# Reading a nanobody interface on a bacterial response regulator, one change at a time

The target is a two-component DNA-binding response regulator from Bacteria; the sequence may be one domain of it.

Target sequence: MSGEKILLVDDEKDILEYFGKALKREGFRVLTAENGEDSLVLAKRELPDLIVLDVIMQGMDGGEVAQILRETKETVNIPVIFLSAAVQENNEGIVKRYMYIAKVTPIVQIIAKIKEILRNGRVNG

Starting nanobody, with residues numbered sequentially along the chain: QVQLQESGGGLVQAGGSLRLSCAASGRTDSLGWIGWFRQAPGKEREFVTAIVWFGDITNYADSVKGRFTISRDNAKNTAYLQMNSLKPEDTAVYYCAGVLGLTLRRPSDAQYWGQGTQVTVSS

Nobody has measured binding here: the structures and the outcomes alike are computed by a structure prediction model.

## 1. L102Q/R106H

Incorporating L102Q/R106H is predicted to reduce affinity greatly, so the starting design remains the incumbent. Both residues sit in CDR3. In the incumbent, L102 nestles against the target's I15, Y18, F19, I107 and I110, and its backbone hydrogen-bonds with the backbone of the target's K103. R106 forms a salt bridge with the target's E12. With both mutations in place, the model finds no reliable placement for the nanobody. A likely contributor is glutamine's polar side chain, which is a poor match for such a greasy patch, though the round does not separate it from R106H.

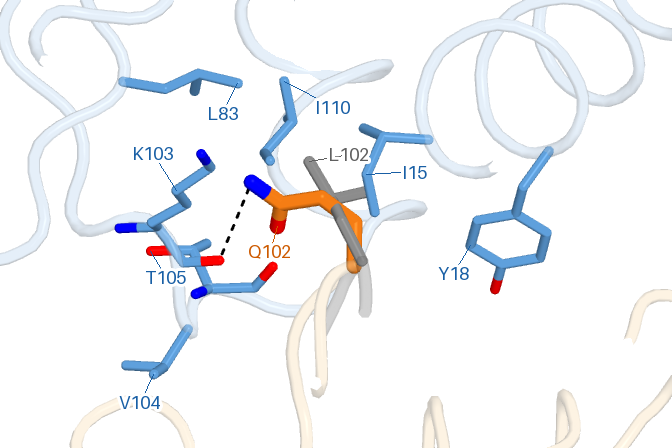
L102Q with the target's I15, Y18, L83, K103, V104, T105 and I110; the old side chain is gray, the new one orange and the target's residues blue. Throughout, dashed lines are the polar contacts of just the one model drawn; the description keeps to bonds found in a majority of the models.

## 2. G101F/T103V

The predicted interaction between the target and the G101F/T103V variant suffers badly, and the incumbent stays. Both mutations flank L102 in CDR3. G101 only grazes the target's Y18, K103, V104 and T105, while T103 lies against the target's I15. The variant's docking can no longer be modelled with any confidence. Glycine has no side chain, so phenylalanine may bring more bulk than this close-fitting spot can take; the part played by T103V is unknown.

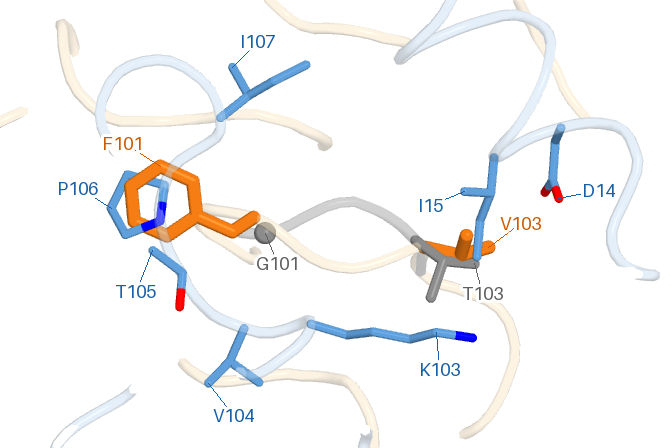
G101F and T103V, laid onto the earlier design's pose, with the target's D14, I15, K103, V104, T105, P106 and I107.

## 3. V52I/T103V

Benchmarked against the incumbent, the V52I/T103V variant is predicted to rank far lower for binding, and it is set aside. V52, in CDR2, rests on the ring of the target's Y18; T103, in CDR3, touches the target's I15. Neither contact survives in a pose the model trusts. The contacts do not explain why: both replacements are nonpolar and of similar size to the originals, and both face partners that usually accept such side chains.

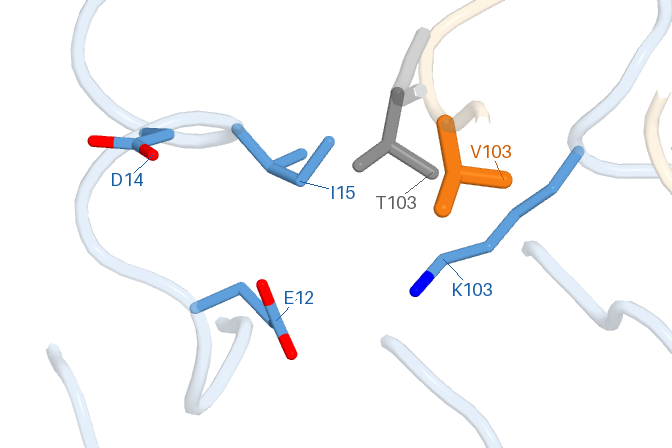
T103V with the target's E12, D14, I15 and K103.

## 4. G55E/L102I

Carrying G55E/L102I, the binder is expected to attach to the target more firmly, a plain gain. Both mutations are carried forward, and this variant becomes the incumbent. G55, in CDR2, has no steady contact with the target, whereas E55 forms salt bridges with the target's K21 and R25. In CDR3, I102 keeps the contacts with I15, Y18 and I107 and the backbone bond with K103. It also lies against K103, while F19 and I110 drop out of its contacts. Next door, the backbone of G101 now bonds with that of the target's V104. A negative side chain facing two positive ones is a plausible source of the gain, but the two mutations arrive together and cannot be credited separately.

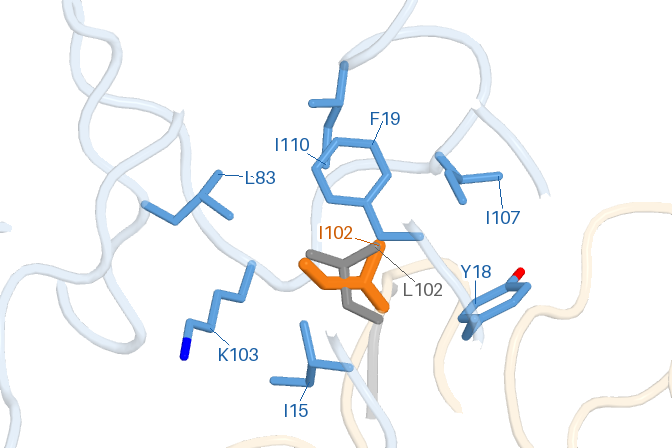
L102I with the target's I15, Y18, F19, L83, K103, I107 and I110.

## 5. I57L/G101Y

Incorporating I57L/G101Y is predicted to reduce affinity sharply, and the incumbent holds. I57, in CDR2, sits against the target's E17 and Y18. G101 contributes through its backbone, bonded with the backbone of the target's V104. The model cannot place the variant reliably. I57L is a mild swap between greasy side chains, while G101Y adds a large ring where there was none, so crowding at 101 is a reasonable suspicion, though not an isolated one.

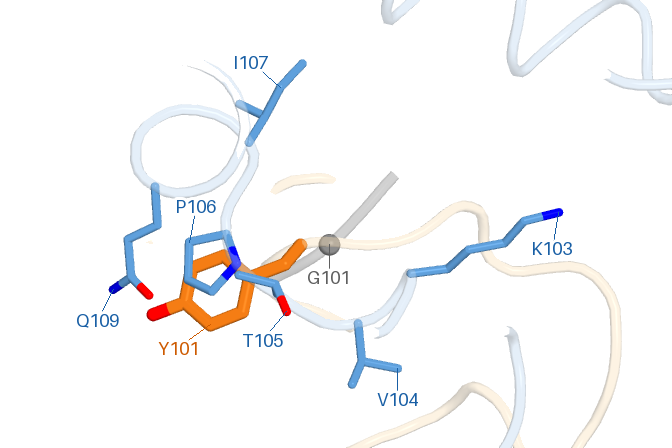
G101Y, laid onto the earlier design's pose, with the target's K103, V104, T105, P106, I107 and Q109.

## 6. I57E/G101L

The modelled interaction between the target and the I57E/G101L variant suffers severely, and the incumbent is unchanged. The same two positions are in play: I57 against the target's E17 and Y18, and G101 with its backbone bond to V104. Again no dependable pose emerges. Glutamate at 57 would place a negative charge near the target's own negative E17, which probably repels it. Leucine at 101 also adds bulk, so the damage cannot be divided between them.

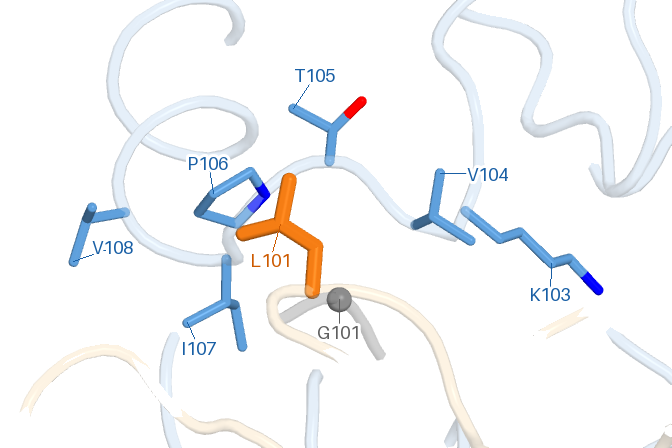
G101L, laid onto the earlier design's pose, with the target's K103, V104, T105, P106, I107 and V108.

## 7. G32W/R105H

Benchmarked against the incumbent, the G32W/R105H variant is predicted to rank far lower for binding, so neither mutation is kept. G32, in CDR1, just brushes the target's Y18. R105, in CDR3, makes a salt bridge with the target's D14. Neither replacement can be located with confidence at the interface. Histidine is mostly uncharged at neutral pH, so it may be a weaker partner for D14 than arginine; the effect of the bulky tryptophan is not separated from this.

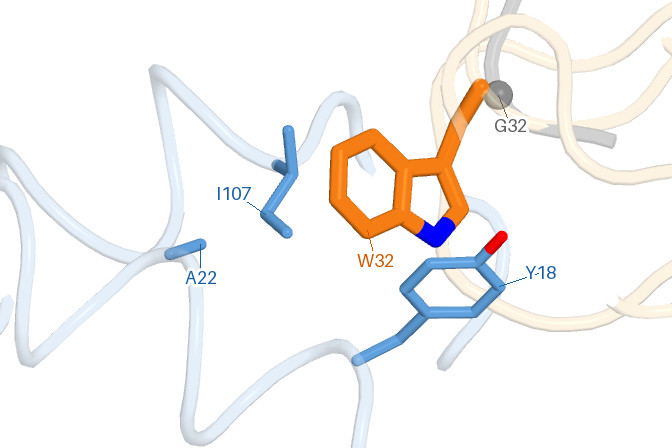
G32W with the target's Y18, A22 and I107.

## 8. W33E/G101D

Carrying W33E/G101D, the binder is expected to attach to the target much less firmly, and the incumbent remains. W33, in CDR1, lays its broad ring system against the target's D14 and Y18, while G101 holds its backbone bond with V104. Both are replaced by acidic residues, and the predicted complex loses its definition. Glutamate gives up tryptophan's aromatic surface and sets a negative charge near the negative D14, which is likely to be unfavorable. G101D may add to the harm.

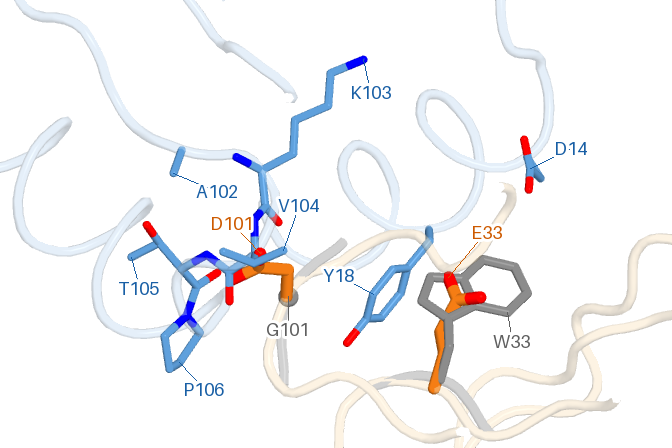
G101D and W33E, laid onto the earlier design's pose, with the target's D14, Y18, A102, K103, V104, T105 and P106.

## 9. G32I/I102R

Incorporating G32I/I102R is predicted to reduce affinity by a wide margin, and the incumbent stands. G32 has only slight contact with the target's Y18. I102 is far more engaged, fitting against I15, Y18, K103 and I107 with its backbone bonded to K103's. The variant yields no trustworthy arrangement. Arginine would carry a positive charge into a mostly greasy site that also has the positive K103 beside it, a probable mismatch, although G32I changes at the same time.

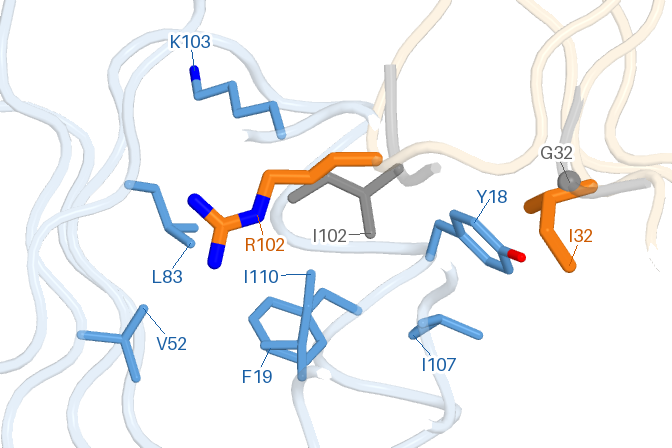
I102R and G32I, laid onto the earlier design's pose, with the target's Y18, F19, V52, L83, K103, I107 and I110.

## 10. G32D/E55Y

The predicted interaction between the target and the G32D/E55Y variant suffers heavily, leaving the incumbent in place. G32 lies at the margin of the contact with Y18; E55 forms the salt bridges with the target's K21 and R25. Once both change, the model offers no pose worth relying on. Tyrosine carries no negative charge at neutral pH, so it cannot replace those salt bridges, which may account for part of the loss. The share due to G32D is unresolved.

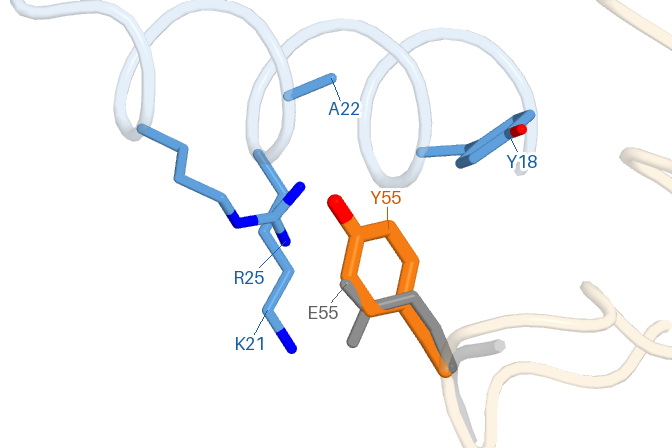
E55Y, laid onto the earlier design's pose, with the target's Y18, K21, A22 and R25.

## 11. G32I/L100Q

Benchmarked against the incumbent, the G32I/L100Q variant is predicted to rank far lower for binding, and the incumbent is kept. L100, in CDR3, covers the target's P106, while G32 makes its light contact with Y18. The variant's interface cannot be assigned with confidence. Glutamine is polar where leucine is greasy, so it is probably a poorer cover for a proline. That is only a partial account, since G32I comes with it.

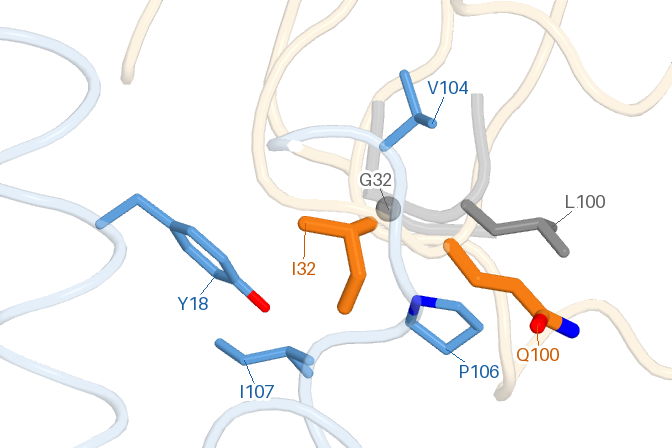
L100Q and G32I with the target's Y18, V104, P106 and I107.

## 12. E55G/G101L

Carrying E55G/G101L, the binder is expected to attach to the target far less firmly, so the incumbent continues. E55G restores the starting residue and removes the side chain that pairs with the target's K21 and R25. G101L puts a side chain on the residue whose backbone bonds with V104. The model loses its grip on the binding pose. Missing charge pairs and added bulk are both plausible causes, and the round cannot weigh one against the other.

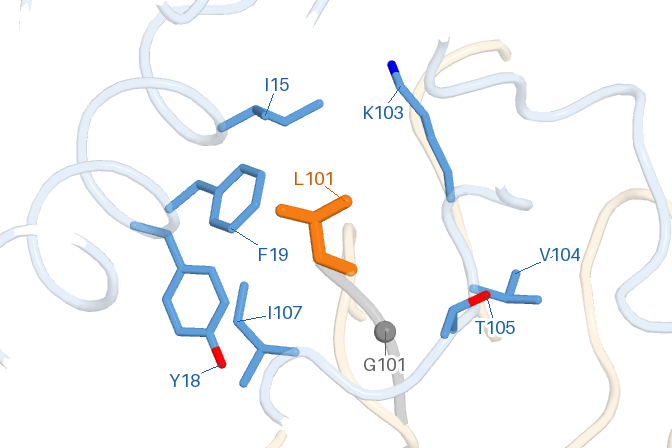
G101L with the target's I15, Y18, F19, K103, V104, T105 and I107.

## 13. G32L/G101L

Incorporating G32L/G101L is predicted to reduce affinity drastically, and the incumbent is retained. Two glycines, one in CDR1 near the target's Y18 and one in CDR3 bonded through its backbone to V104, both become leucine. No convincing pose results. Leucine is greasy enough for a neighbor like Y18, so size rather than polarity is the likelier problem, at one glycine or both.

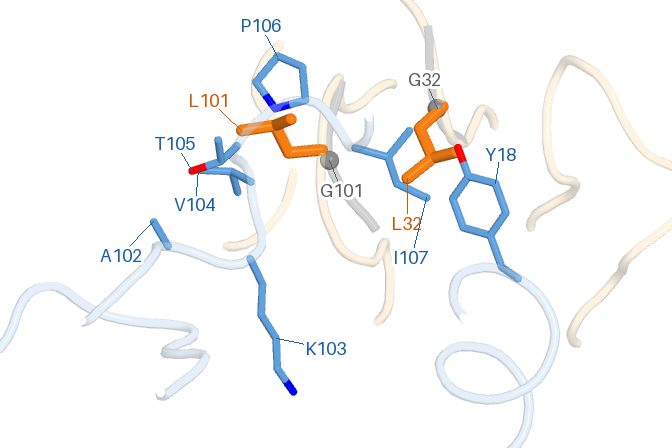
G101L and G32L, laid onto the earlier design's pose, with the target's Y18, A102, K103, V104, T105, P106 and I107.

## 14. I57R/R105P

The modelled interaction between the target and the I57R/R105P variant suffers greatly, and the incumbent persists. I57 rests against the target's E17 and Y18; R105 is salt-bridged to D14. After the change, the nanobody has no well-defined seat on the target. Proline has no charge, so the bridge to D14 cannot form, a likely cost. Arginine at 57 could in principle pair with E17, but any such benefit does not rescue the variant.

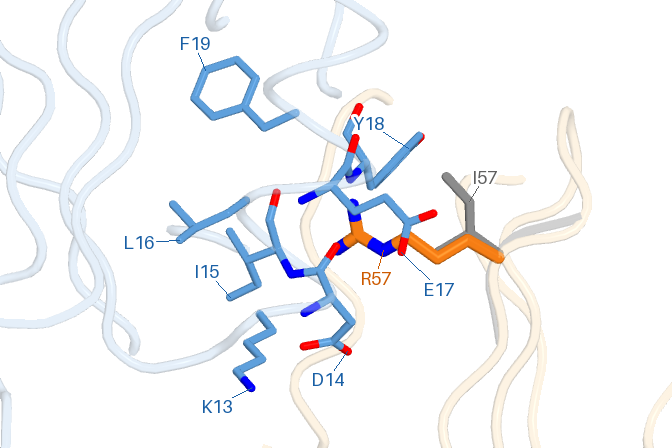
I57R, laid onto the earlier design's pose, with the target's K13, D14, I15, L16, E17, Y18 and F19.

## 15. L100D/D109G

Benchmarked against the incumbent, the L100D/D109G variant is predicted to rank far lower for binding, and the incumbent survives. L100 shields the target's P106, and D109, also in CDR3, has marginal contact with A85 and V104. The variant cannot be docked with any certainty. Aspartate is short and charged where leucine is greasy, so it probably gives up the contact with P106. D109G removes a side chain that was doing little, but its effect is not tested alone.

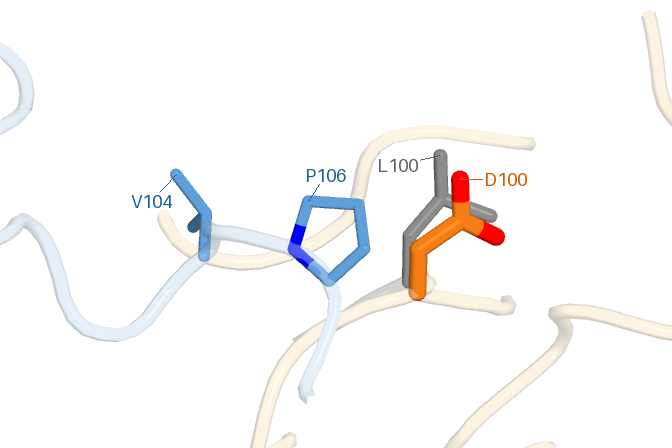
L100D with the target's V104 and P106.

## 16. V52T/E55V

Carrying V52T/E55V, the binder is expected to attach to the target much less firmly, and the incumbent stays put. Here the model does show the contacts. T52 still rests on the target's Y18, and V55 leans on Y18 too, but the salt bridges to K21 and R25 are gone. Elsewhere, R106 pairs with the target's E12 and Q111 settles against V104. Valine has no charge to offer K21 and R25, and that loss may outweigh the new contacts, though V52T is not ruled out as a cause.

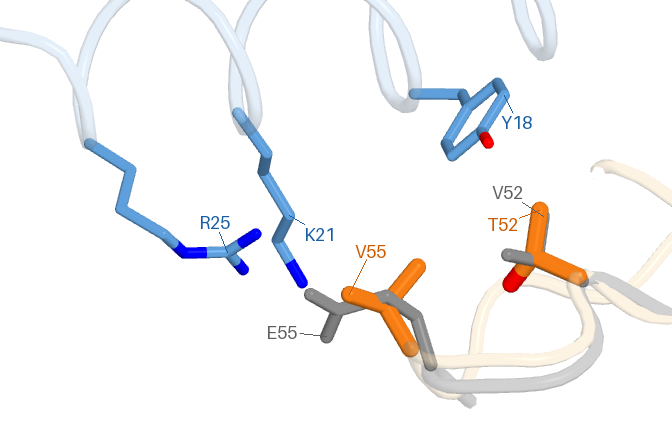
E55V and V52T with the target's Y18, K21 and R25.

## 17. R105K/Q111H

Incorporating R105K/Q111H is predicted to boost affinity, a plain step up. Both mutations are carried forward, and the variant becomes the incumbent. R105 bridges only to the target's D14, whereas K105 makes salt bridges with both E12 and D14 and also lies along E12. At the end of CDR3, Q111 scarcely meets V104, while H111 hydrogen-bonds to the target's E89 and sits against E89 and V104. T103 gives up its contact with I15. Lysine keeps the positive charge that suits this acidic pair, which plausibly helps, but the two mutations are not tested apart.

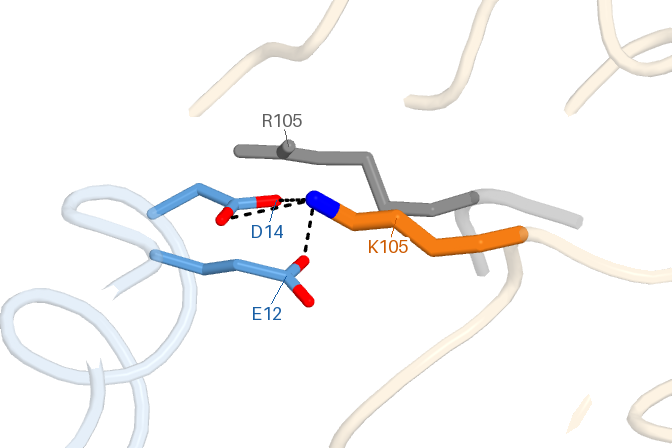
R105K with the target's E12 and D14.

## 18. G32L/I102V

The predicted interaction between the target and the G32L/I102V variant suffers profoundly, and the incumbent keeps its place. G32 still only skims Y18. I102 now fits against I15, Y18, F19, K103 and I107, with its backbone bonded to K103's. The variant has no pose the model can support. Valine is as greasy as isoleucine but smaller, so it may fill the site less well; G32L clouds the reading.

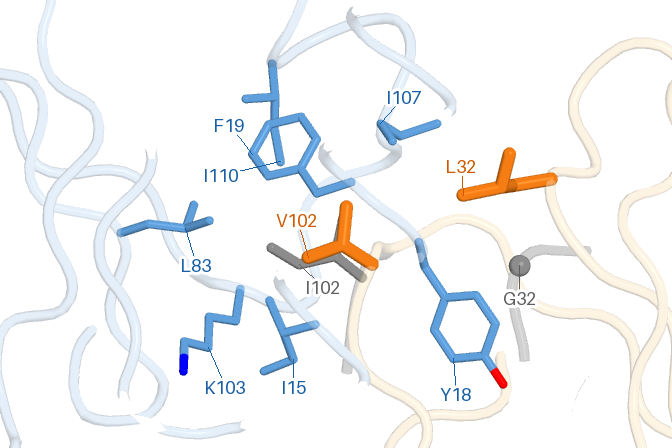
I102V and G32L with the target's I15, Y18, F19, L83, K103, I107 and I110.

## The best design

The best design overall is the variant from round 17. It differs from the starting nanobody by G55E, L102I, R105K and Q111H, and is predicted to bind far better than the start, with moderate confidence in its interface.

Final nanobody: QVQLQESGGGLVQAGGSLRLSCAASGRTDSLGWIGWFRQAPGKEREFVTAIVWFEDITNYADSVKGRFTISRDNAKNTAYLQMNSLKPEDTAVYYCAGVLGITLKRPSDAHYWGQGTQVTVSS

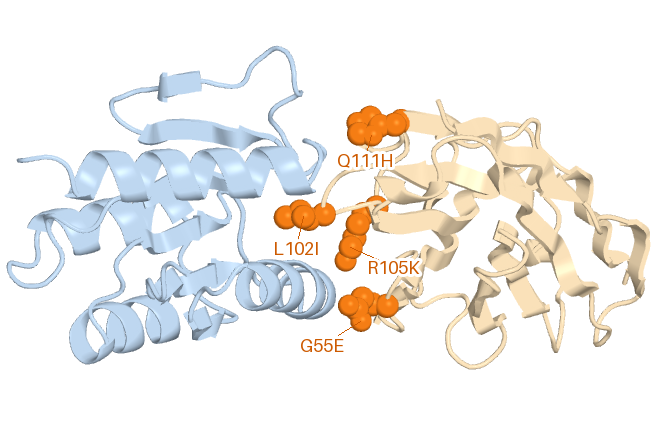
The whole final complex, target pale blue and binder pale orange, with the side chains that differ from the start shown as orange spheres.

## What this target wants from a binder

The predictions favor a greasy center with charges matched around it. At the center is position 102, which meets the target's I15, Y18, F19 and I107. Leucine and isoleucine both appear in ranked-up or starting designs there, while variants with glutamine, arginine or the smaller valine all fall far behind. Nearby, L100 against P106, and W33, V52 and I57 around Y18, are best left greasy or aromatic. Even mild swaps at 52 and 57 appear only in failing pairs, so similar chemistry is no guarantee.

Around that center, charge should oppose charge. Position 55 favors glutamate, facing K21 and R25; tyrosine, glycine and valine there all come with large predicted losses. Position 105 favors a positive side chain facing E12 and D14, with lysine in the best design and histidine and proline in failing ones. H111, near E89, is promising but was only seen alongside R105K.

Finally, the predictions advise leaving the glycines at 32 and 101 alone. Every larger residue tried at either one belongs to a variant that falls far behind, and at 101 the backbone bond with V104 is part of the interface. Because every round changes two residues at once, these are well-supported suspicions rather than isolated effects, and the clearest next step is to test the mutations singly.